Engineer: The target is an anti-sigma factor antagonist from Lachnospiraceae, possibly a single domain of it, and the binder is a nanobody.

Target sequence: MKHAIYEVVDDRLVVHLPGEVDDHSSGRIQEETEKYLQGGGIRYMIFDFTNTSFMDSSGIGVLLGRYKRMKQLGGNVAVFGEDNRIKRILNISGIYQIMESLTK

Starting nanobody: QVQLVESGGALVQPGGSLRLSCAASGFSVRNSLPRWYRQAPGKEREWVAGMFLDPSRKSYEDSVKGRFTISRDDARNTVYLQMNSLKPEDTAVYYCNVFRRDFYWGQGTQVTVSS

Modelled complex:
């Protein structure tokens, strides 16, 4: 999966992340998610890592930027679908301090 | 009350087929993201298959591509996993999982592939 896929489930924007979340994909993710937020009615942004095998500092940056944007709107962010490698990256980077994991 | 109930797990021979069912109650599967996970003994639970809101759009873990098919029947409010060309490494407890506003999990159904 080369590109993110965006779906709205009720008041939740689900972002199905690409295989690599890096400097090549992060700008588009920021731009596309912003369009959905400007349309109104979104209270949660949910990042789906199911098909993601790689993420670098640019990817972490877009996650943090989207978190700050959602907090400005009074909303929340969560993640799901991460494997052990991605879990480690999210833990080390501090993402789990600000985003709930829905994966059990 | 939201409930997911899996069924269809069985003992089958290698090369055999099974169809797992996940009956949902308390919500509609129509506007949801149904998924299947599995957990082999001593291993972590792993994702197997998922549907998007666009029902023509499905994704699969690499080892099951071409062998497994996820689907749903909105009229019966049920999610399916058709499993073909089964291998011993497919032996696991299979879990139905549905995301709509929250995650909902079933209790699992055992699939055993053994001669």
């Amino acid at each position: 999966m080369k590109h993110a896929i965006y779906e709205v489930v009720d008041d939740r924007l689900v972002v199905h992340l690409p295989g690599e979340v890096d400097d090549h994909s992060s700008g588009r993710i920021q731009e596309e998610t912003e369009k959905y937020l400007q349309g109104g009615g979104i209270r949660y942004m949910i990042f789906d890592f199911t098909n993601t095998s790689f993420m670098d500092s640019s990817g972490i940056g877009v996650l943090l930027g989207r978190y700050k944007r959602m907090k400005q709107l009074g909303g929340n962010v969560a993640v799901f679908g991460e494997d052990n490698r991605i879990k480690r990256i999210l833990n080390i980077s501090g993402i789990y301090q600000i985003m709930e994991s829905l994966t059990k | 009350q939201v409930q997911l109930v899996e069924s269809g797990g069985a003992l089958v021979q290698p090369g055999g087929s099974l169809r797992l069912s996940c009956a949902a109650s308390g919500f509609s599967v129509r506007n949801s993201l149904p998924r299947w996970y599995r957990q082999a003994p001593g291993k972590e639970r792993e994702w197997v298959a998922g549907m998007f809101l666009d029902p023509s759009r499905k994704s699969y873990e690499d080892s099951v591509k071409g062998r497994f098919t996820i689907s749903r029947d909105d009229a019966r409010n049920t999610v399916y996993l058709q499993m073909n060309s089964l291998k011993p490494e497919d032996t696991a407890v299979y879990y139905c999982n549905v995301f709509r506003r929250d995650f909902y999990w079933g209790q699992g159904t055992q699939v055993t592939v053994s001669s």

Where does the nanobody sit?

Analyst: Against the target's strands and adjoining loops, where hydrophobic residues such as Ile5, Val9, Val14 and Phe80 lie among charged ones such as Glu7 and Arg12. Numbering runs sequentially along each chain, with no antibody scheme. Every structure, and every verdict on binding, is computed rather than measured.

Engineer: I'll compare each variant with the parent sequence, meaning the best design so far. Binder Arg35, in CDR1, hydrogen-bonds to the target's Thr50 and rests against Thr50 and Phe80. What does Arg35Gln do?

Analyst: It is expected to hurt, and the variant gets no reliable pose. Glutamine may be too short to provide both the bond and the packing.

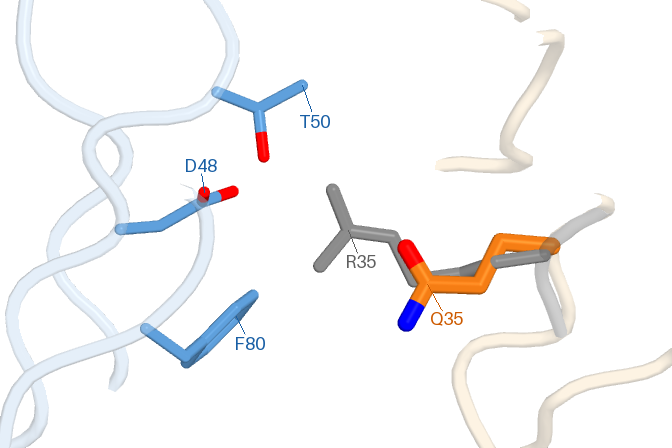
Arg35Gln overlaid on the parent pose near target Asp48, Thr50 and Phe80, with the old side chain gray, the new one orange and target residues blue. Here and below, any dashes link polar atoms that lie close in one sampled model; the text counts only contacts that most of the models share.

Engineer: In CDR3, Arg101 lies against the target's Asp10 and makes a backbone hydrogen bond to its Arg12, bringing two positive charges close. How about Arg101Phe?

Analyst: Predicted affinity is lower, with the placement uncertain. The charge repulsion would go, but a hydrophobic ring probably suits this charged patch less well.

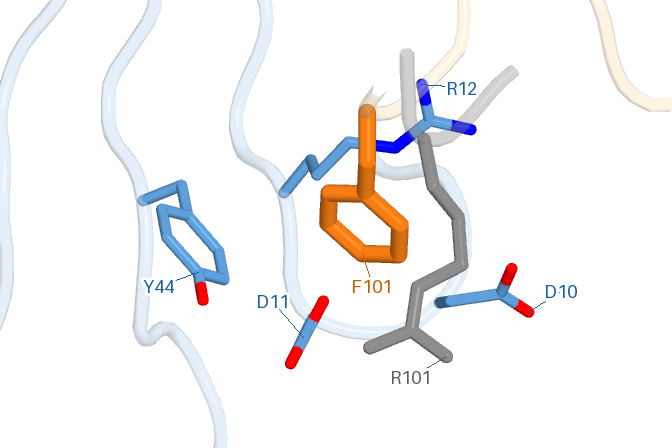
Arg101Phe with target Asp10, Asp11, Arg12 and Tyr44.

Engineer: Phe52, in CDR2, covers the target's Ile5, Glu7 and His16. And Phe52Ile?

Analyst: That comes out behind in the prediction, without a trustworthy pose. Isoleucine is still hydrophobic, so the ring's breadth may be what matters.

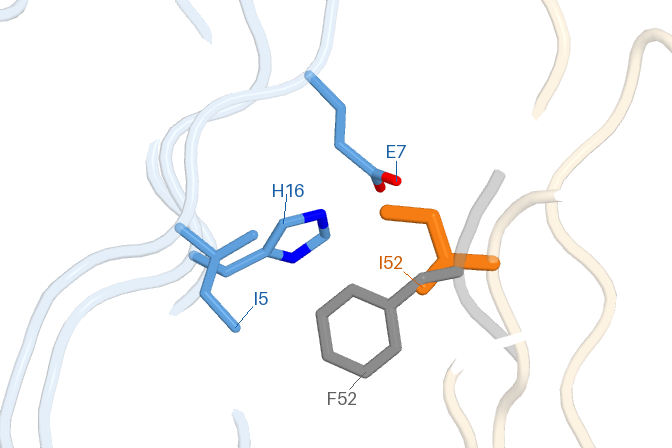
Phe52Ile overlaid on the parent pose near target Ile5, Glu7 and His16.

Engineer: Leu33Gly/Phe52Thr changes that same ring along with CDR1's Leu33, which leans on the target's Val14. What happens?

Analyst: The modelled interaction gets weaker, and the binding mode is unclear. Both mutations remove hydrophobic surface, though their effects can't be separated.

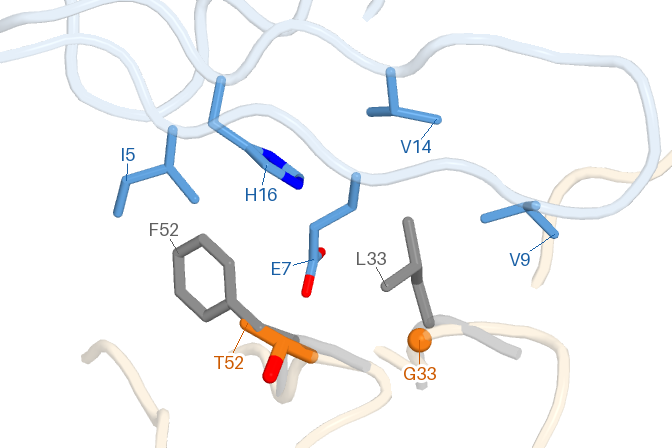
Leu33Gly/Phe52Thr overlaid on the parent pose near target Ile5, Glu7, Val9, Val14 and His16.

Engineer: CDR1's Asn31 only grazes the target's Val9. What about Asn31Asp?

Analyst: It is predicted to impair binding, and no dependable pose emerges. So faint a contact doesn't explain that.

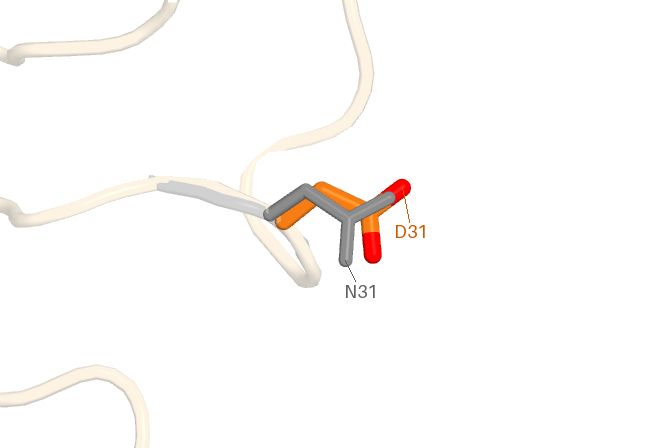
Asn31Asp, with no target residue near enough to be drawn.

Engineer: Phe99, in CDR3, rests against the target's Arg12. How does Phe99Val fare?

Analyst: Predicted affinity is much higher, and this becomes the parent sequence. Val99 meets the target's Phe80, as does binder Leu33. Binder Asn31 now presses on target Val9 and forms a backbone hydrogen bond to Arg12. Meanwhile, binder Arg100 loses its salt bridge to target Asp10, and binder Phe103 leaves Phe80. The smaller side chain probably lets CDR1 settle closer to the strands, outweighing those losses.

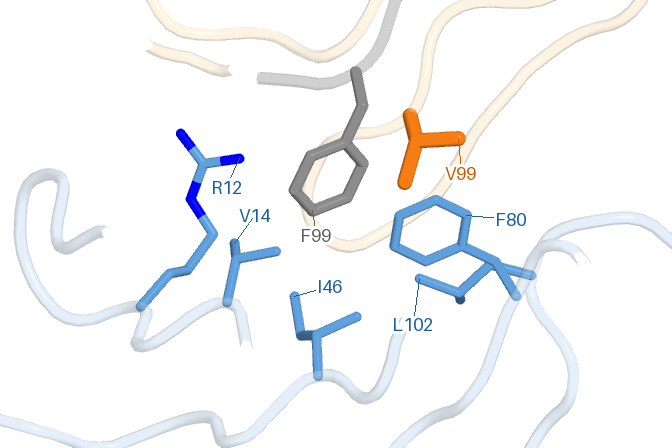
Phe99Val with target Arg12, Val14, Ile46, Phe80 and Leu102.

Engineer: CDR2's Arg57 lies against the target's Ile5. What does Arg57Phe give?

Analyst: A much weaker modelled interaction, with no convincing pose. A ring beside isoleucine is chemically reasonable, so that contact alone offers no explanation.

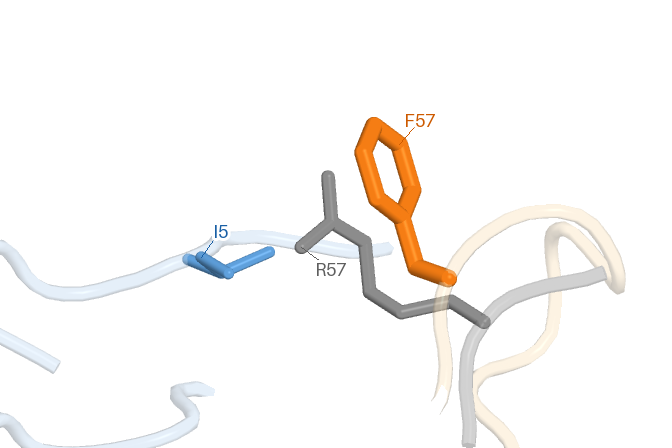
Arg57Phe with target Ile5.

Engineer: In this parent, Arg101 forms a salt bridge with the target's Asp11 and lies along Tyr44 and the like-charged Arg12. And Arg101Ser?

Analyst: It is expected to hurt a lot. Serine just brushes the target's Arg12 and Leu102. Binder Leu33 picks up target His16, but binder Asn31 loses target Val9 and binder Leu53 loses Val14. Given the phenylalanine result, this position seems to need both reach and a polar, positive tip.

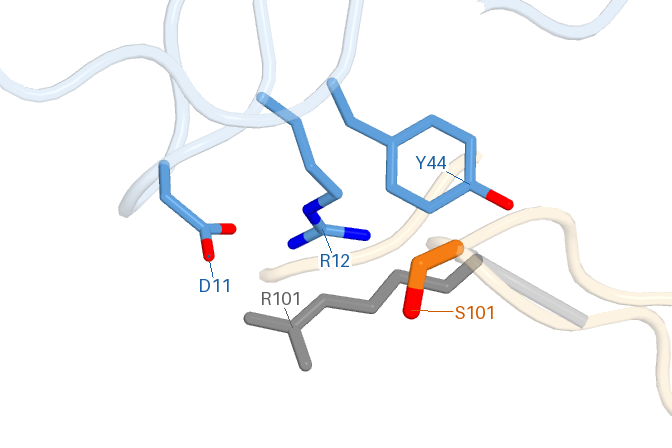
Arg101Ser with target Asp11, Arg12 and Tyr44.

Engineer: Asp54, in CDR2, makes a backbone hydrogen bond to the target's Glu7. What about Asp54Glu?

Analyst: It comes out far behind in the prediction. The bond survives, but binder Leu33 and Leu53 both leave the target's Val14, with Leu33 moving to His16. The extra methylene may disturb the loop and shift the neighbouring packing.

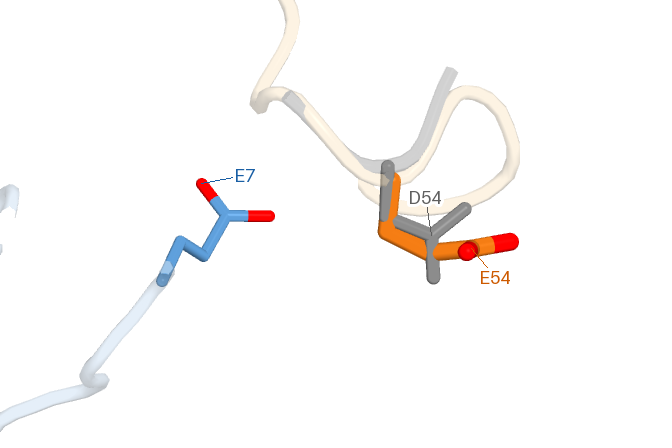
Asp54Glu with target Glu7.

Engineer: Phe52 still spans the target's Ile5, Glu7 and His16. How does Phe52Ser do?

Analyst: Predicted affinity is far lower, and the pose is in doubt. Serine presumably leaves most of that surface uncovered.

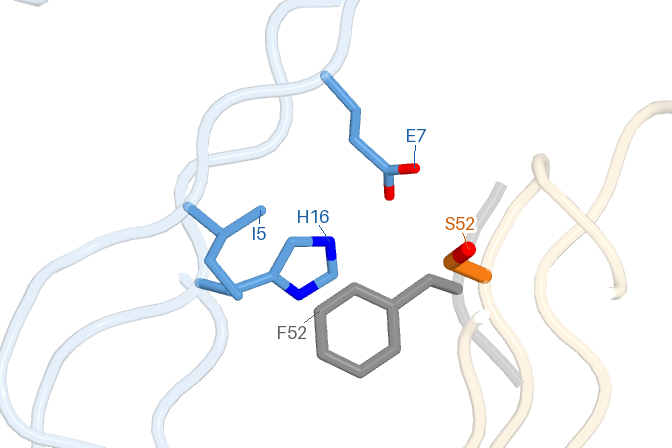
Phe52Ser overlaid on the parent pose near target Ile5, Glu7 and His16.

Engineer: The binder's Asp102, in CDR3, makes only glancing contact with the target's Leu102. And Asp102Glu?

Analyst: The modelled interaction gets weaker. Glutamate makes the same marginal contact, so the cause isn't evident at the interface.

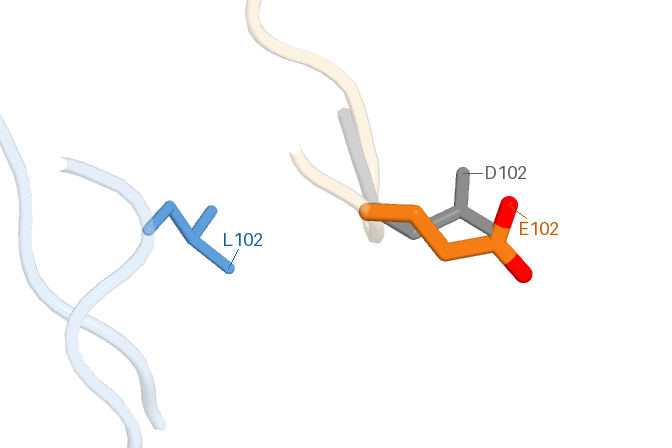
Asp102Glu with target Leu102.

Engineer: Leu33 touches the target's Val14 and Phe80. CDR2's Leu53 touches its Glu7, Val9 and Val14, with a backbone hydrogen bond to Glu7. What does Leu33Phe/Leu53Gly do?

Analyst: The pair is predicted to impair binding severely, and can't be placed reliably. The ring could crowd one spot, or glycine could leave a gap at the other.

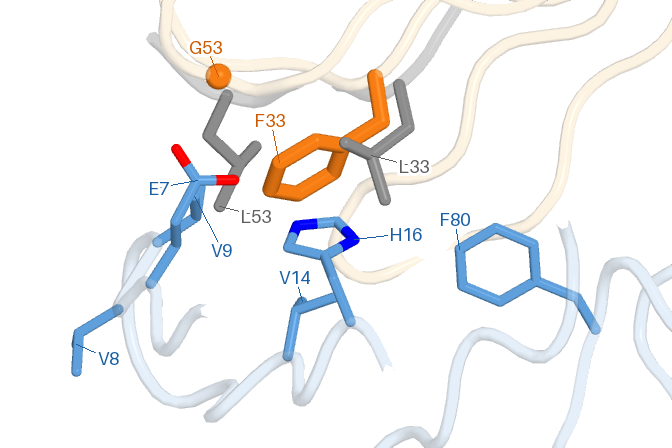
Leu33Phe/Leu53Gly with target Glu7, Val8, Val9, Val14, His16 and Phe80.

Engineer: What about Leu53Lys alone, at that same contact with the target's Glu7, Val9 and Val14?

Analyst: It is expected to hurt badly, with no settled pose. Lysine could in principle pair with Glu7, but burying its charge against the valines probably costs more.

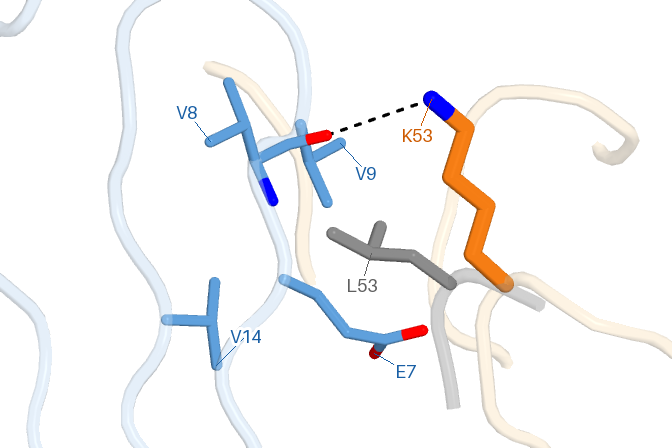
Leu53Lys with target Glu7, Val8, Val9 and Val14.

Engineer: And Phe52Gln, replacing the ring over the target's Ile5, Glu7 and His16?

Analyst: Far behind in the prediction, again with an uncertain pose. Branched hydrophobic, small polar and longer polar replacements all fall short, which suggests a need for a flat aromatic face.

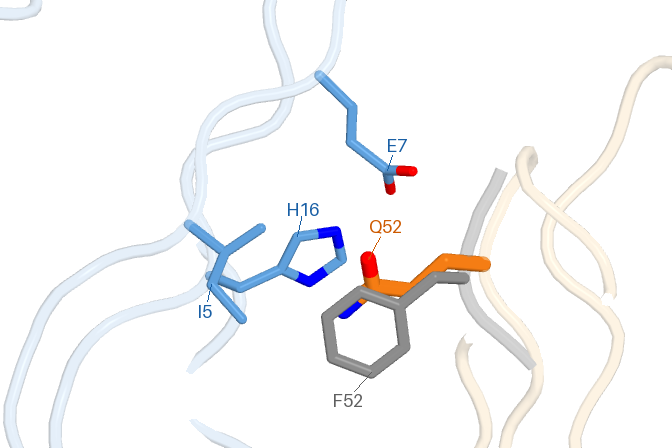
Phe52Gln overlaid on the parent pose near target Ile5, Glu7 and His16.

Engineer: Leu53Ile changes the side chain facing the target's Glu7, Val9 and Val14. What is the result?

Analyst: It is predicted to improve binding and becomes the parent sequence. Ile53 keeps the backbone bond to Glu7 and the packing against Glu7 and Val9, but no longer reaches Val14. The contacts don't account for the gain, though branching near the backbone may suit this loop while preserving hydrophobicity.

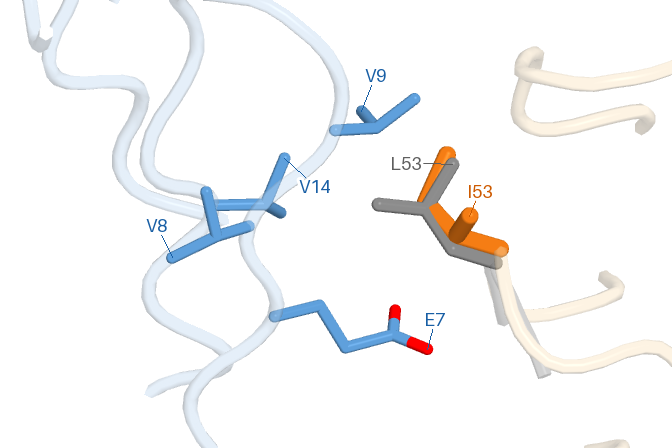
Leu53Ile with target Glu7, Val8, Val9 and Val14.

Engineer: CDR2's Ser59 has no consistent target contact, while CDR3's Phe103 now lies against the target's Leu102, Thr103 and Lys104. How about Ser59Thr/Phe103Arg?

Analyst: The modelled interaction gets much stronger, and both mutations enter the parent sequence. Thr59 skims the target's Thr50 and Asn51, and Arg103 hydrogen-bonds to the backbone of its Ser101. The binder's framework residues Tyr37 and Trp105 also come to rest on target Thr103. Replacing the ring may let the target's tail lie against the framework, but neither mutation appears alone, so the credit stays with the pair.

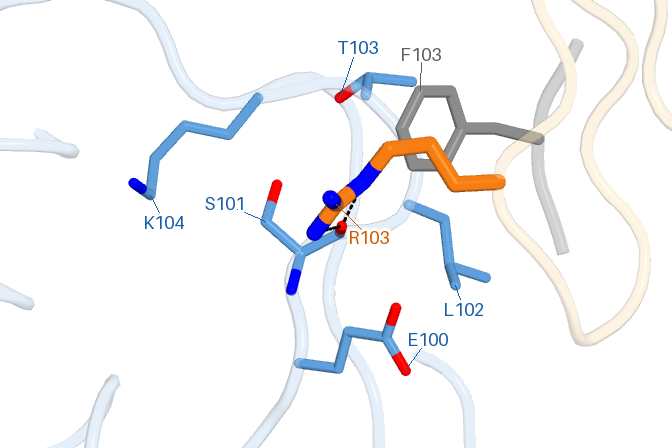
Phe103Arg with target Glu100, Ser101, Leu102, Thr103 and Lys104.

Engineer: Leu33 sits on the target's Val14 and Phe80. Arg101 lies along its Arg12 and Tyr44, now hydrogen-bonding to Tyr44. What does Leu33Val/Arg101Tyr do?

Analyst: Predicted affinity drops sharply, and no pose is credible. Valine may not span both hydrophobic partners, and tyrosine lacks arginine's charge and flexibility. Either or both could be responsible.

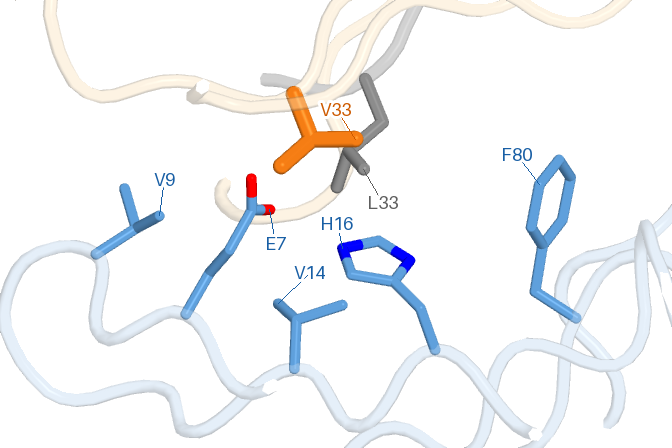
Leu33Val with target Glu7, Val9, Val14, His16 and Phe80.

Engineer: Ile53 touches the target's Glu7 and Val9, with its backbone bond to Glu7, and Val99 touches target Phe80 and Leu102. And Ile53Arg/Val99Leu?

Analyst: That is expected to hurt greatly. Arg53 keeps the Glu7 bond and adds one to the backbone of target Val8, but loses its packing. Leu99 retains only Phe80. Binder Leu33 trades Phe80 for target Val9, binder Asn31 leaves Val9, and binder Arg35 loses its bond to target Thr50. Charge at 53 and bulk at 99 are both plausible causes, in line with the lysine and phenylalanine results.

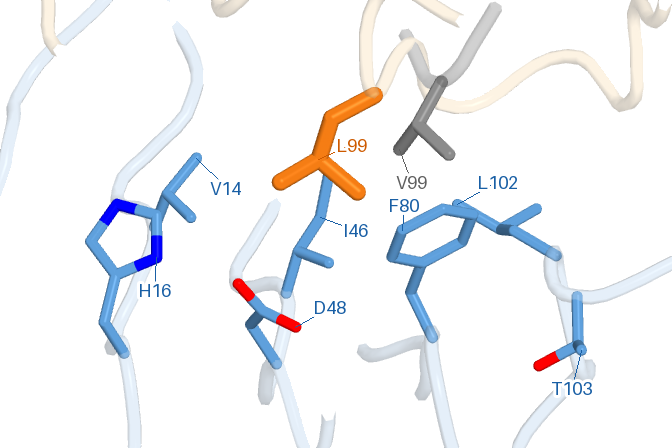
Val99Leu with target Val14, His16, Ile46, Asp48, Phe80, Leu102 and Thr103.

Engineer: Which design is best overall?

Analyst: Leu53Ile/Ser59Thr/Phe99Val/Phe103Arg. It comes out far ahead of the start in the prediction, with a confidently modelled interface.

Its sequence is: QVQLVESGGALVQPGGSLRLSCAASGFSVRNSLPRWYRQAPGKEREWVAGMFIDPSRKTYEDSVKGRFTISRDDARNTVYLQMNSLKPEDTAVYYCNVVRRDRYWGQGTQVTVSS

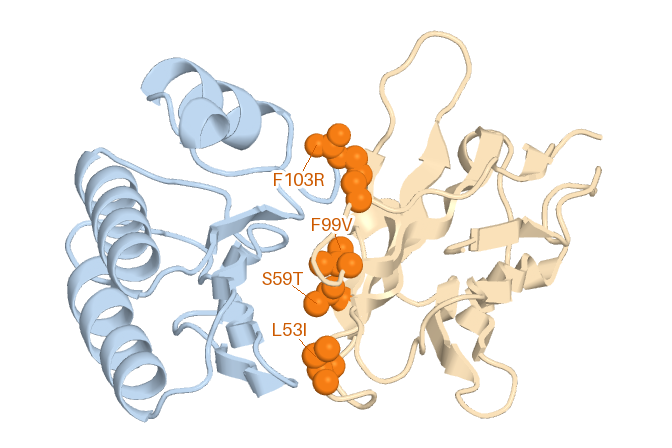
The final complex, with the target pale blue, the binder pale orange and the side chains that differ from the start as orange spheres.

Engineer: What does this target want from a binder?

Analyst: The predictions favor closely fitted hydrophobic side chains across its strands. That means an aromatic ring at binder position 52 over target Ile5, Glu7 and His16, isoleucine at 53 against Val9, and compact valine at 99 against Phe80 and Leu102. Binder Leu33 spans target Val14 and Phe80, though it is never changed alone.

Around that core, they favor binder Arg35 reaching target Thr50, Arg101 beside target Tyr44, and backbone hydrogen bonds from binder Asn31 to target Arg12 and from Ile53 and Asp54 to Glu7. Arg103, introduced together with Thr59, meets the target's tail alongside framework Tyr37 and Trp105.

The predictions argue against losing the ring at 52, putting a positive charge at 53, adding bulk at 99, or replacing the arginines at 35, 57 and 101. Even conservative changes, such as aspartate for Asn31 or glutamate for Asp54 or Asp102, are expected to hurt.